# Mutating a minibinder against a phage gp6-like head-tail connector protein

The target is a phage gp6-like head-tail connector protein, possibly a single domain of it.

Target sequence: MEFATLDEVKHHLRYDDNDHDKILKIYLQTATLLVKNYITDEITNEMLPVLKTATLLMTGYFDDNRNSENGAEFGNFLPAPVRQILSPYRTPTI

Starting binder sequence: SNSPEAAEQREYVKALALPATFVLMFVLEQNEGLPGGEYAALKRRVARYIQQLRRAGDAGDHDALLDVVRRMLAEFGSKAIREMLEIIQ

Modelled complex:
């Protein structure tokens, strides 16, 4: 299950051609995987707009850094805006 | 080969390293509760895999990149790593 479509990703990132669809699909699939595994709550319809936003933000991060030598730092795998909007759906273990 | 298609493939493979690195960092985060020595050993193994992902990506070598992810899966047994491998195969 993906929380956004490729067309929504392309609109979000201002792509108007198909030249990057292959990598953008990978970014979308990976973003979905990370968002889904980060939350601990069962997915409900009420959550879907937030999961879509988190997924789109994450695809933007990948696209902004696609050739980056600035990989994510240890312990901060999700950008802070993504973690903040997902935090209500996560119950951390102490 | 220096064909436009080969150059596109090399850039595609290079771009895969970042999402794969994020999946490894998720595995590391899920293990923050480990005793300090075990966690430090895990961090070292993760760092070594990140370097290998980058090297395979920089080489534009899709098979090498897949081999790194397969070894990650064999070592960690993570559902997230298995899903990543399915995505990039």
């Amino acid at each position: 299950m993906e929380f956004a479509t490729l067309d929504e990703v392309k609109h979000h990132l201002r792509y108007d051609d198909n030249d990057h669809d292959k990598i953008l699909k990978i970014y979308l699939q990976t973003a979905t995987l990370l968002v889904k595994n980060y939350i601990t709550d069962e997915i409900t319809n009420e959550m879907l707009p937030v999961l879509k936003t988190a997924t789109l933000l994450m695809t933007g991060y990948f696209d902004d850094n696609r050739n980056s030598e600035n990989g994510a730092e240890f312990g901060n795998f999700l950008p802070a805006p993504v973690r903040q909007i997902l935090s209500p759906y996560r119950t951390p273990t102490i | 080969s220096n064909s436009p298609e080969a150059a596109e493939q090399r850039e595609y493979v290079k771009a895969l390293a970042l999402p794969a690195t994020f999946v490894l960092m998720f595995v590391l985060e899920q293990n923050e509760g480990l005793p300090g020595g075990e966690y430090a050993a895990l961090k070292r193994r993760v760092a070594r895999y990140i370097q290998q992902l980058r090297r395979a990506g920089d080489a534009g070598d899709h098979d090498a990149l897949l081999d790194v992810v397969r070894r990650m899966l064999a070592e960690f047994g993570s559902k997230a790593i298995r899903e990543m491998l399915e995505i990039i195969q």

Every structure and every binding effect described here is a computer prediction; none of these binders has been made or tested in the laboratory.

## 1. K43→A and R70→K

The first mutant changes two binder residues, K43→A on helix 2 and R70→K on helix 3. The predicted effect is negative, so the starting design remains the parent sequence. In the parent, K43 only grazes the target's F74, and A43 has no lasting contact at all. R70 does not touch the target before or after the mutation. Other contacts go too: binder F22 and M25 both leave the target's A72, and I50 leaves F74. Losing the long lysine side chain may loosen the packing around F74, but the two mutations are not separated.

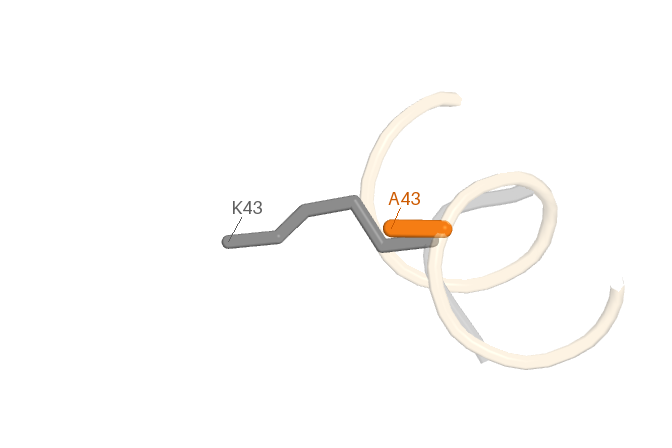
Close-up of K43→A, with the old side chain in gray and the new one in orange; target residues would be blue, but none is close enough to be drawn. In every panel, a dashed line is a polar contact in that particular model; the text follows the consensus of the predictions, so the two can differ.

## 2. A15→W, F22→L, M25→N and A80→F

This mutant carries A15→W, F22→L and M25→N on helix 1, plus A80→F on helix 4. It is strongly disfavored by the calculation, and the parent sequence stays. W15 keeps the target's I23 and adds H20 and R66, while F80 turns a glancing touch on L33 and N37 into real packing that includes L34. The losses are at the center. F22 packs against the target's L34, M58, Y61, F62, A72 and F77; L22 keeps only Y61 and F62. N25 keeps A72 and F77 but drops E73. A likely reason is that leucine is too small to fill the space of the phenylalanine ring, though four mutations share the result.

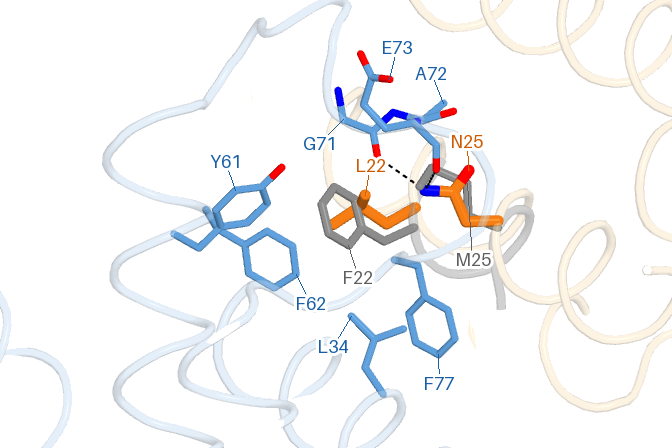
Close-up of F22→L and M25→N beside the target's L34, Y61, F62, G71, A72, E73 and F77.

## 3. F22→W, F26→Y, R54→S and I87→Q

Here F22→W and F26→Y sit on helix 1, R54→S on helix 2 and I87→Q on helix 4. The predicted effect is negative, and large; the parent sequence is unchanged. No reliable placement of this mutant on the target emerges, so its new contacts cannot be read. What the parent has at these positions is clear: F22 in its broad hydrophobic pocket, F26 against the target's N37 and F77, R54 in a salt bridge with E69, and I87 on I26 and Q29. Serine carries no charge to pair with E69, which may contribute, but no single mutation can be blamed.

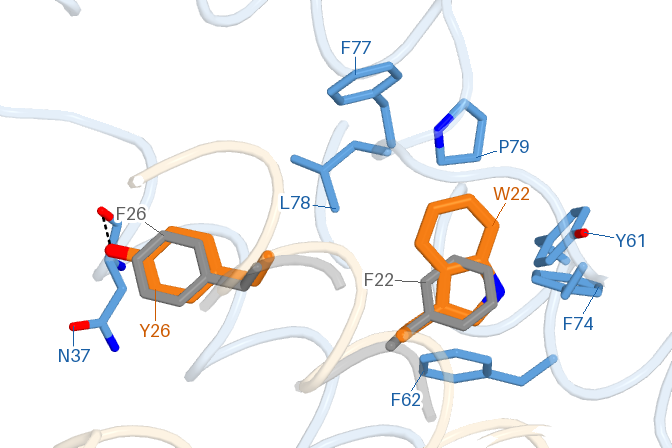
Close-up of F22→W and F26→Y near the target's N37, Y61, F62, F74, F77, L78 and P79.

## 4. L16→H, M25→F, E29→R and M84→K

Three helix 1 mutations, L16→H, M25→F and E29→R, join M84→K on helix 4. The calculation disfavors the combination heavily, and the parent sequence is kept. Once more the modelled complex is too uncertain for new contacts to be trusted. In the parent, L16 rests on the target's I26, M25 on A72, E73 and F77, E29 on F77, and M84 on T30. Polar or charged groups replace two greasy side chains, L16 and M84, which plausibly costs hydrophobic packing. The share of each mutation is unknown.

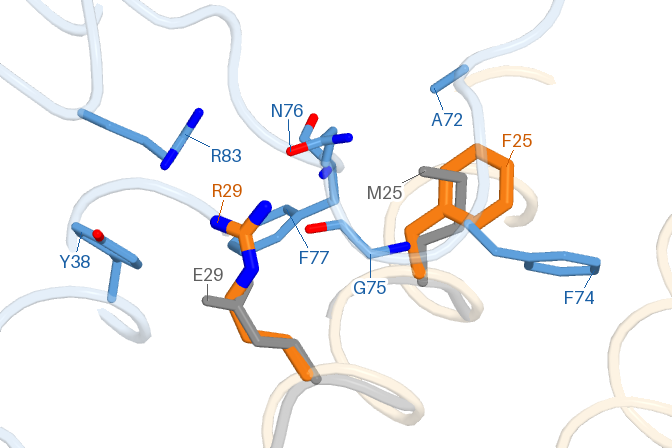
Close-up of M25→F and E29→R, laid onto the earlier design's pose, near the target's Y38, A72, F74, G75, N76, F77 and R83.

## 5. M25→L and A80→G

M25→L on helix 1 is paired with A80→G on helix 4. The predicted effect is neutral, and the parent sequence carries on. L25 exchanges the target's A72 and E73 for F74 while holding F77. G80 still brushes L33 but no longer reaches N37. Leucine and methionine are both hydrophobic and similar in size, which may be why the swap is tolerated.

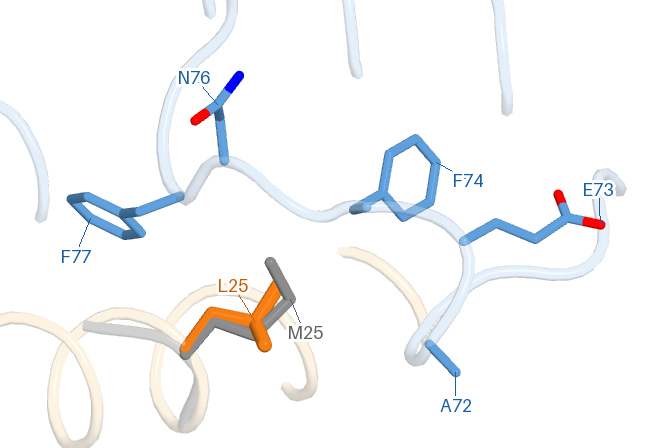
Close-up of M25→L with the target's A72, E73, F74, N76 and F77.

## 6. M25→L and E29→Q

This mutant combines M25→L with E29→Q, both on helix 1. Its predicted binding is about level with the parent sequence, which is retained. L25 now packs on the target's A72, F74 and F77, giving up E73. Q29 stays on F77, as E29 does. Elsewhere, binder A47 lets go of F74. Glutamine is close to glutamate in size but uncharged, so the packing on F77 apparently does not depend on the charge.

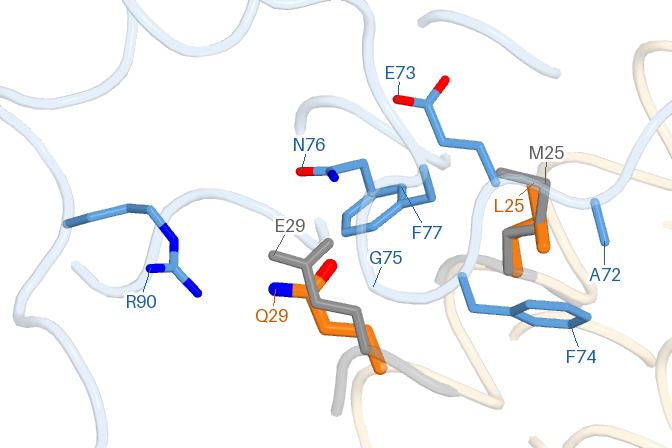
Close-up of M25→L and E29→Q with the target's A72, E73, F74, G75, N76, F77 and R90.

## 7. A15→V and E29→R

Two helix 1 positions change, A15→V and E29→R. The mutant is disfavored by the calculation, and the parent sequence holds. V15 gains contact, packing on the target's Y27 and R66 as well as I23. R29 still lies on F77, but its positive charge now sits close to the target's R90. Around them, E11 forms a salt bridge with R66, L18 reaches Y61 and F22 reaches L78, whereas Y12 loses I23, P19 loses Y27 and M25 loses E73. Repulsion between R29 and R90 is a reasonable suspect, although V15 cannot be cleared.

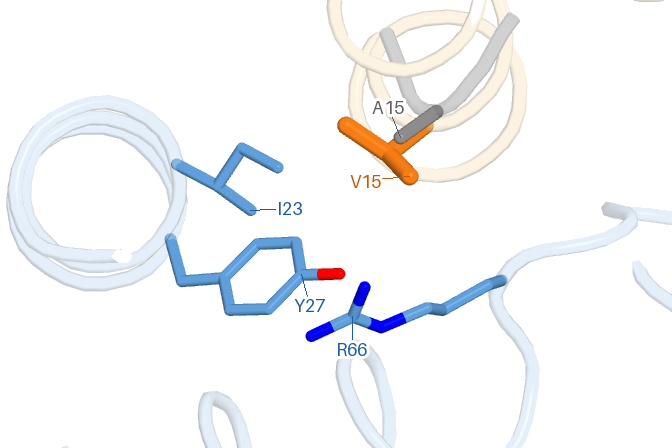
Close-up of A15→V with the target's I23, Y27 and R66.

## 8. E32→K

A single mutation, E32→K, reverses the charge of a binder loop residue. The predicted effect is positive, and this mutant becomes the parent sequence. E32 merely brushes the target's G75, and K32 has no lasting contact. Changes appear further away: L18 gains Y61 and F22 gains L78 and P79, while M25 gives up A72 and E73, and F26 gives up F77. Because the mutation stands alone, the improvement belongs to it, but these contacts do not show how it arises.

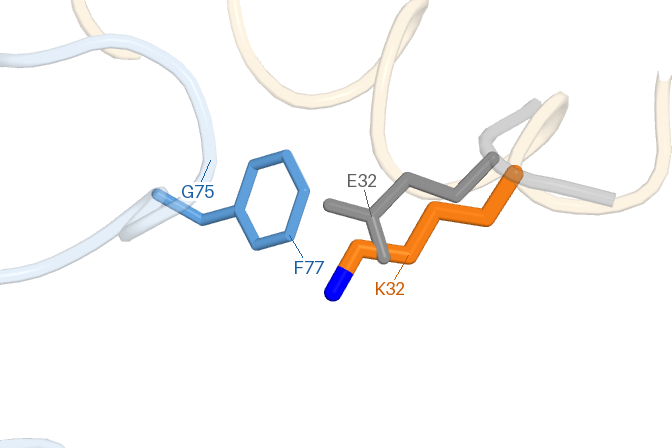
Close-up of E32→K with the target's G75 and F77.

## 9. I87→V

I87→V, on helix 4, trims one hydrophobic side chain slightly. The predicted effect is negative by a wide margin, so the E32→K mutant remains the parent sequence. V87 packs on the same target residues as I87, namely I26 and Q29. The only listed loss is nearby, where binder M84 no longer packs on T30. So large a drop is not explained by so small a change in contacts.

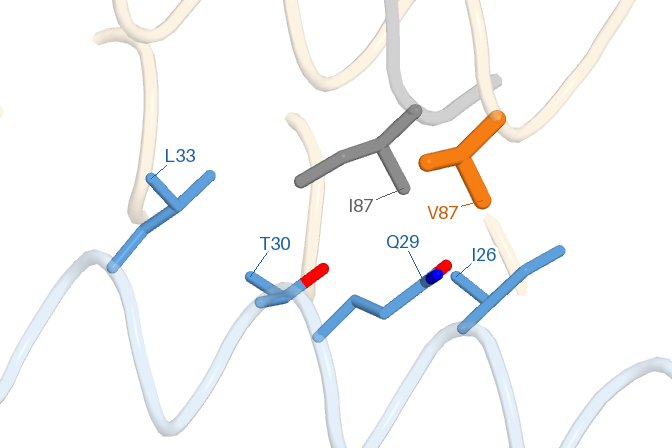
Close-up of I87→V with the target's I26, Q29, T30 and L33.

## 10. E11→K, F26→W, I50→L and A80→I

E11→K and F26→W on helix 1 combine with I50→L on helix 2 and A80→I on helix 4. The calculation sees no real difference, and the parent sequence stays in place. K11 loses a faint touch on the target's N67. W26 keeps N37 and Y38 and trades L34 and L78 for F77. L50 still packs on F74, and I80 packs properly on L33 and N37, which A80 only grazes. A15 gains a hydrogen bond from its backbone to Y27 and packs on R66, and L16 adds I23. Against that, L18 loses Y61 and F22 loses L78 and P79, so gains and losses may simply offset.

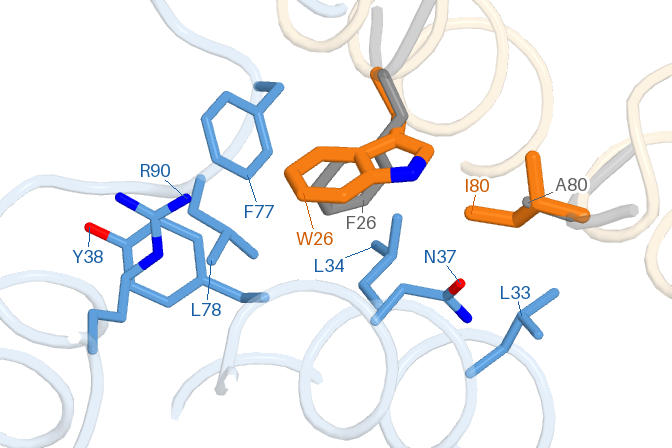
Close-up of F26→W and A80→I with the target's L33, L34, N37, Y38, F77, L78 and R90.

## 11. F26→Q, E29→D, I50→M and A80→G

Helix 1 takes F26→Q and E29→D, helix 2 takes I50→M, and helix 4 takes A80→G. This combination is favored by the calculation and becomes the parent sequence. The side chain of Q26 forms a hydrogen bond to the backbone of the target's L34 and packs on L34, N37 and F77; F26 packs on L34, N37, Y38 and L78. D29 preserves both the packing on F77 and the salt bridge with R90 that E29 has in the parent. M50 remains on F74, and G80 grazes L33 and N37 just as A80 does. The new hydrogen bond is the clearest change and may help, but the benefit belongs to the set.

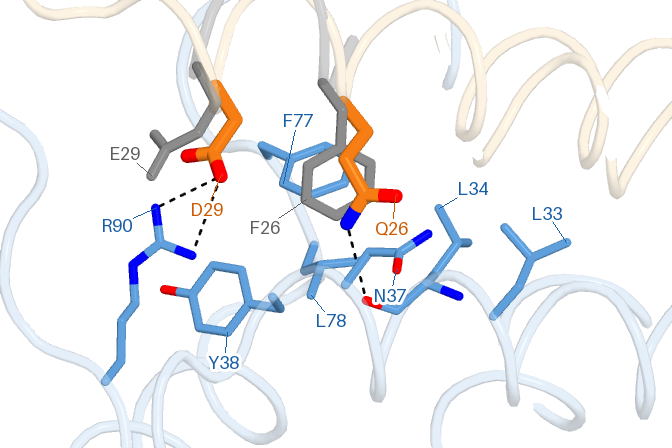
Close-up of F26→Q and E29→D with the target's L33, L34, N37, Y38, F77, L78 and R90.

## 12. M25→L and I88→L

M25→L returns on helix 1, this time with I88→L on helix 4. The predicted effect is positive, and the mutant is the new parent sequence. L25 moves from the target's F77 to A72 and F74. L88 grazes I26 exactly as I88 does. Two contacts vanish elsewhere, Q26 on N37 and A47 on F74. Leucine may suit the hydrophobic surface at F74, yet M25→L is neutral in both earlier pairings, so its own contribution remains open.

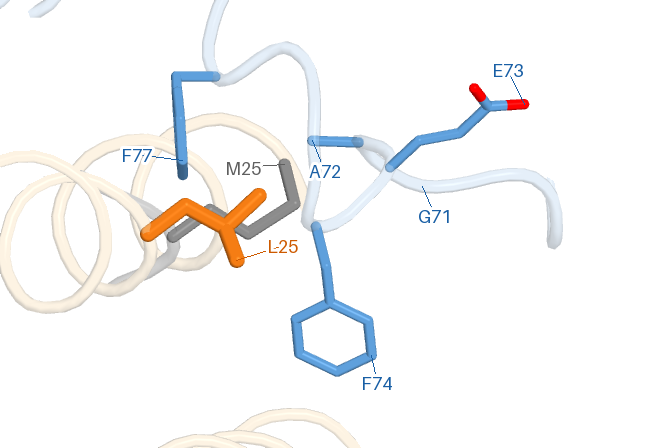
Close-up of M25→L with the target's G71, A72, E73, F74 and F77.

## 13. L18→M, P19→T, T21→S and G80→A

L18→M, P19→T and T21→S are neighbors on helix 1, and G80→A restores the original helix 4 residue. The predicted effect is negative, leaving the parent sequence as it is. M18 swaps the target's Y61 for Y27 and keeps F62 and N65. T19 holds the same three residues as P19: Y27, T30 and F62. S21 grazes A72, and A80 touches what G80 touches. L25 and Q26 both gain F77, but K14 loses N67 and F22 loses L78 and P79. The reduced packing of F22 may matter, though no one mutation is isolated.

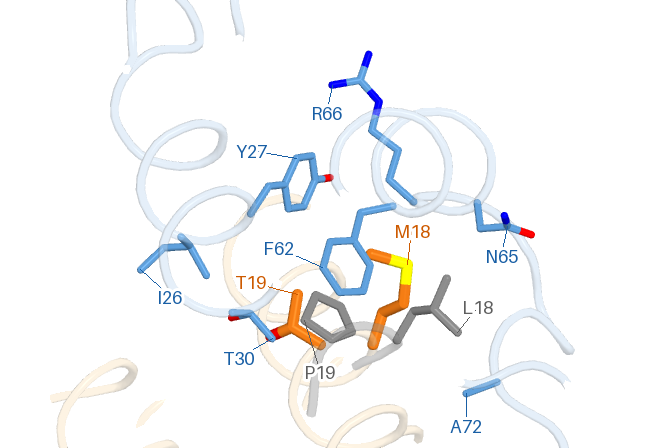
Close-up of L18→M and P19→T with the target's I26, Y27, T30, F62, N65, R66 and A72.

## 14. E83→V and I87→S

Both mutations, E83→V and I87→S, lie on helix 4. The predicted effect is flat, and the parent sequence is not replaced. V83 loses the salt bridge that E83 makes with the target's K36, and S87 only grazes I26 and Q29, where I87 packs. Q26 also loses its hydrogen bond to the L34 backbone but regains N37, and A47 regains F74. The contacts alone would suggest a loss, so they do not explain this result.

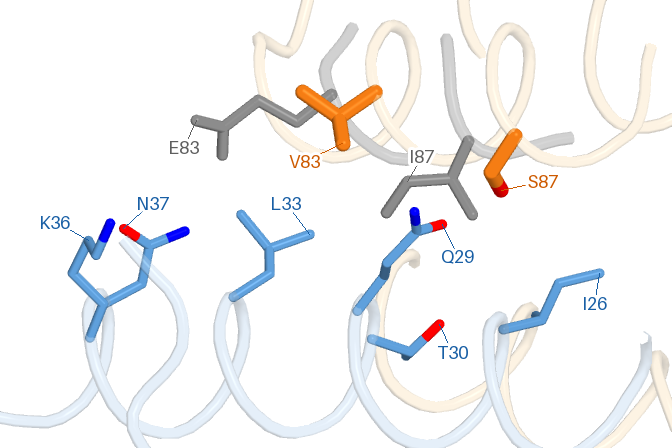
Close-up of I87→S and E83→V with the target's I26, Q29, T30, L33, K36 and N37.

## 15. F22→I and Q26→N

F22→I and Q26→N both fall in the middle of helix 1. This pair is disfavored by the calculation, and the parent sequence stands. I22 keeps the target's L34, Y61, F62, A72 and F77 but loses M58, L78 and P79. N26 packs on F77 instead of L34 and no longer bonds to the L34 backbone. L18 gains A72 and L25 gains F77, while L28 loses F77. Both new side chains are smaller, which probably leaves the pocket less well filled and the hydrogen bond out of reach.

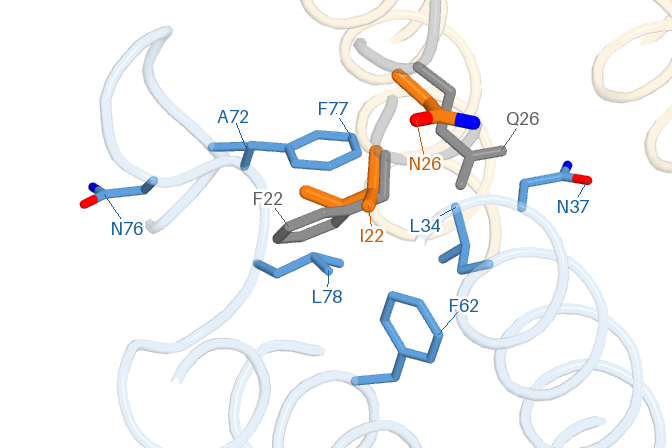
Close-up of F22→I and Q26→N with the target's L34, N37, F62, A72, N76, F77 and L78.

## 16. M50→Q

M50→Q puts a polar side chain on helix 2. The predicted effect is negligible, and the parent sequence is kept. M50 packs on the target's F74, whereas Q50 only skims F74 and A72, and binder K43 loses F74 as well. Other binder residues still cover F74, which may be why this weaker contact costs so little.

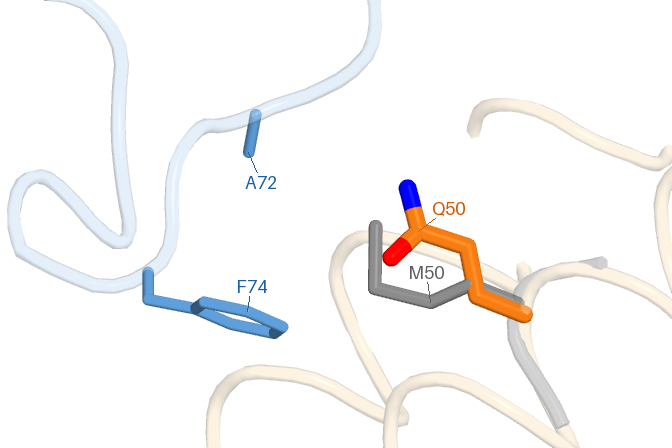
Close-up of M50→Q with the target's A72 and F74.

## The best design

The mutant from trial 12 is the best overall, and its predicted binding is far better than that of the starting design. It carries E32→K, F26→Q, E29→D, I50→M, A80→G, M25→L and I88→L.

Final binder sequence: SNSPEAAEQREYVKALALPATFVLLQVLDQNKGLPGGEYAALKRRVARYMQQLRRAGDAGDHDALLDVVRRMLAEFGSKGIREMLEILQ

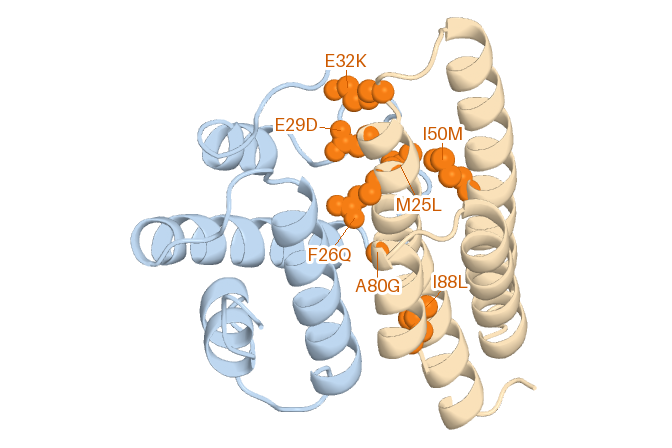
The whole final complex, with the target in pale blue, the binder in pale orange and the side chains that differ from the start as orange spheres.

## What this target wants from a binder

The predictions favor a helix 1 that presents a mostly hydrophobic face. At its center, position 22 wants phenylalanine, filling the pocket lined by the target's L34, Y61, F62, A72 and F77. Leucine, tryptophan and isoleucine all appear there only in disfavored mutants, though always with other mutations. Leucine is a sound choice at position 25, where its effect ranges from neutral to positive in combination. Position 26 accepts glutamine, which can bond to the L34 backbone; tryptophan is neutral in company, and the shorter asparagine belongs to a disfavored pair.

Near the target's R90, an acid at position 29 is the sensible choice. Aspartate keeps the salt bridge and glutamine is tolerated, but arginine occurs only in disfavored mutants. Charge is not the whole story, since K32, also close to R90 in the final model, is the one improvement traced to a single mutation.

Around the edges, small or hydrophobic residues at 15, 16, 18, 19 and 84 are best left alone, because every mutant that changes them is disfavored, except that none isolates the cause. R54, which pairs with the target's E69, deserves the same caution. Position 50 is forgiving: leucine, methionine and glutamine all pass. Position 87 is unsettled, as valine alone is strongly disfavored while serine beside E83→V is neutral; keeping isoleucine is the safer course. Above all, the predictions advise against shrinking F22 or placing a positive charge at position 29.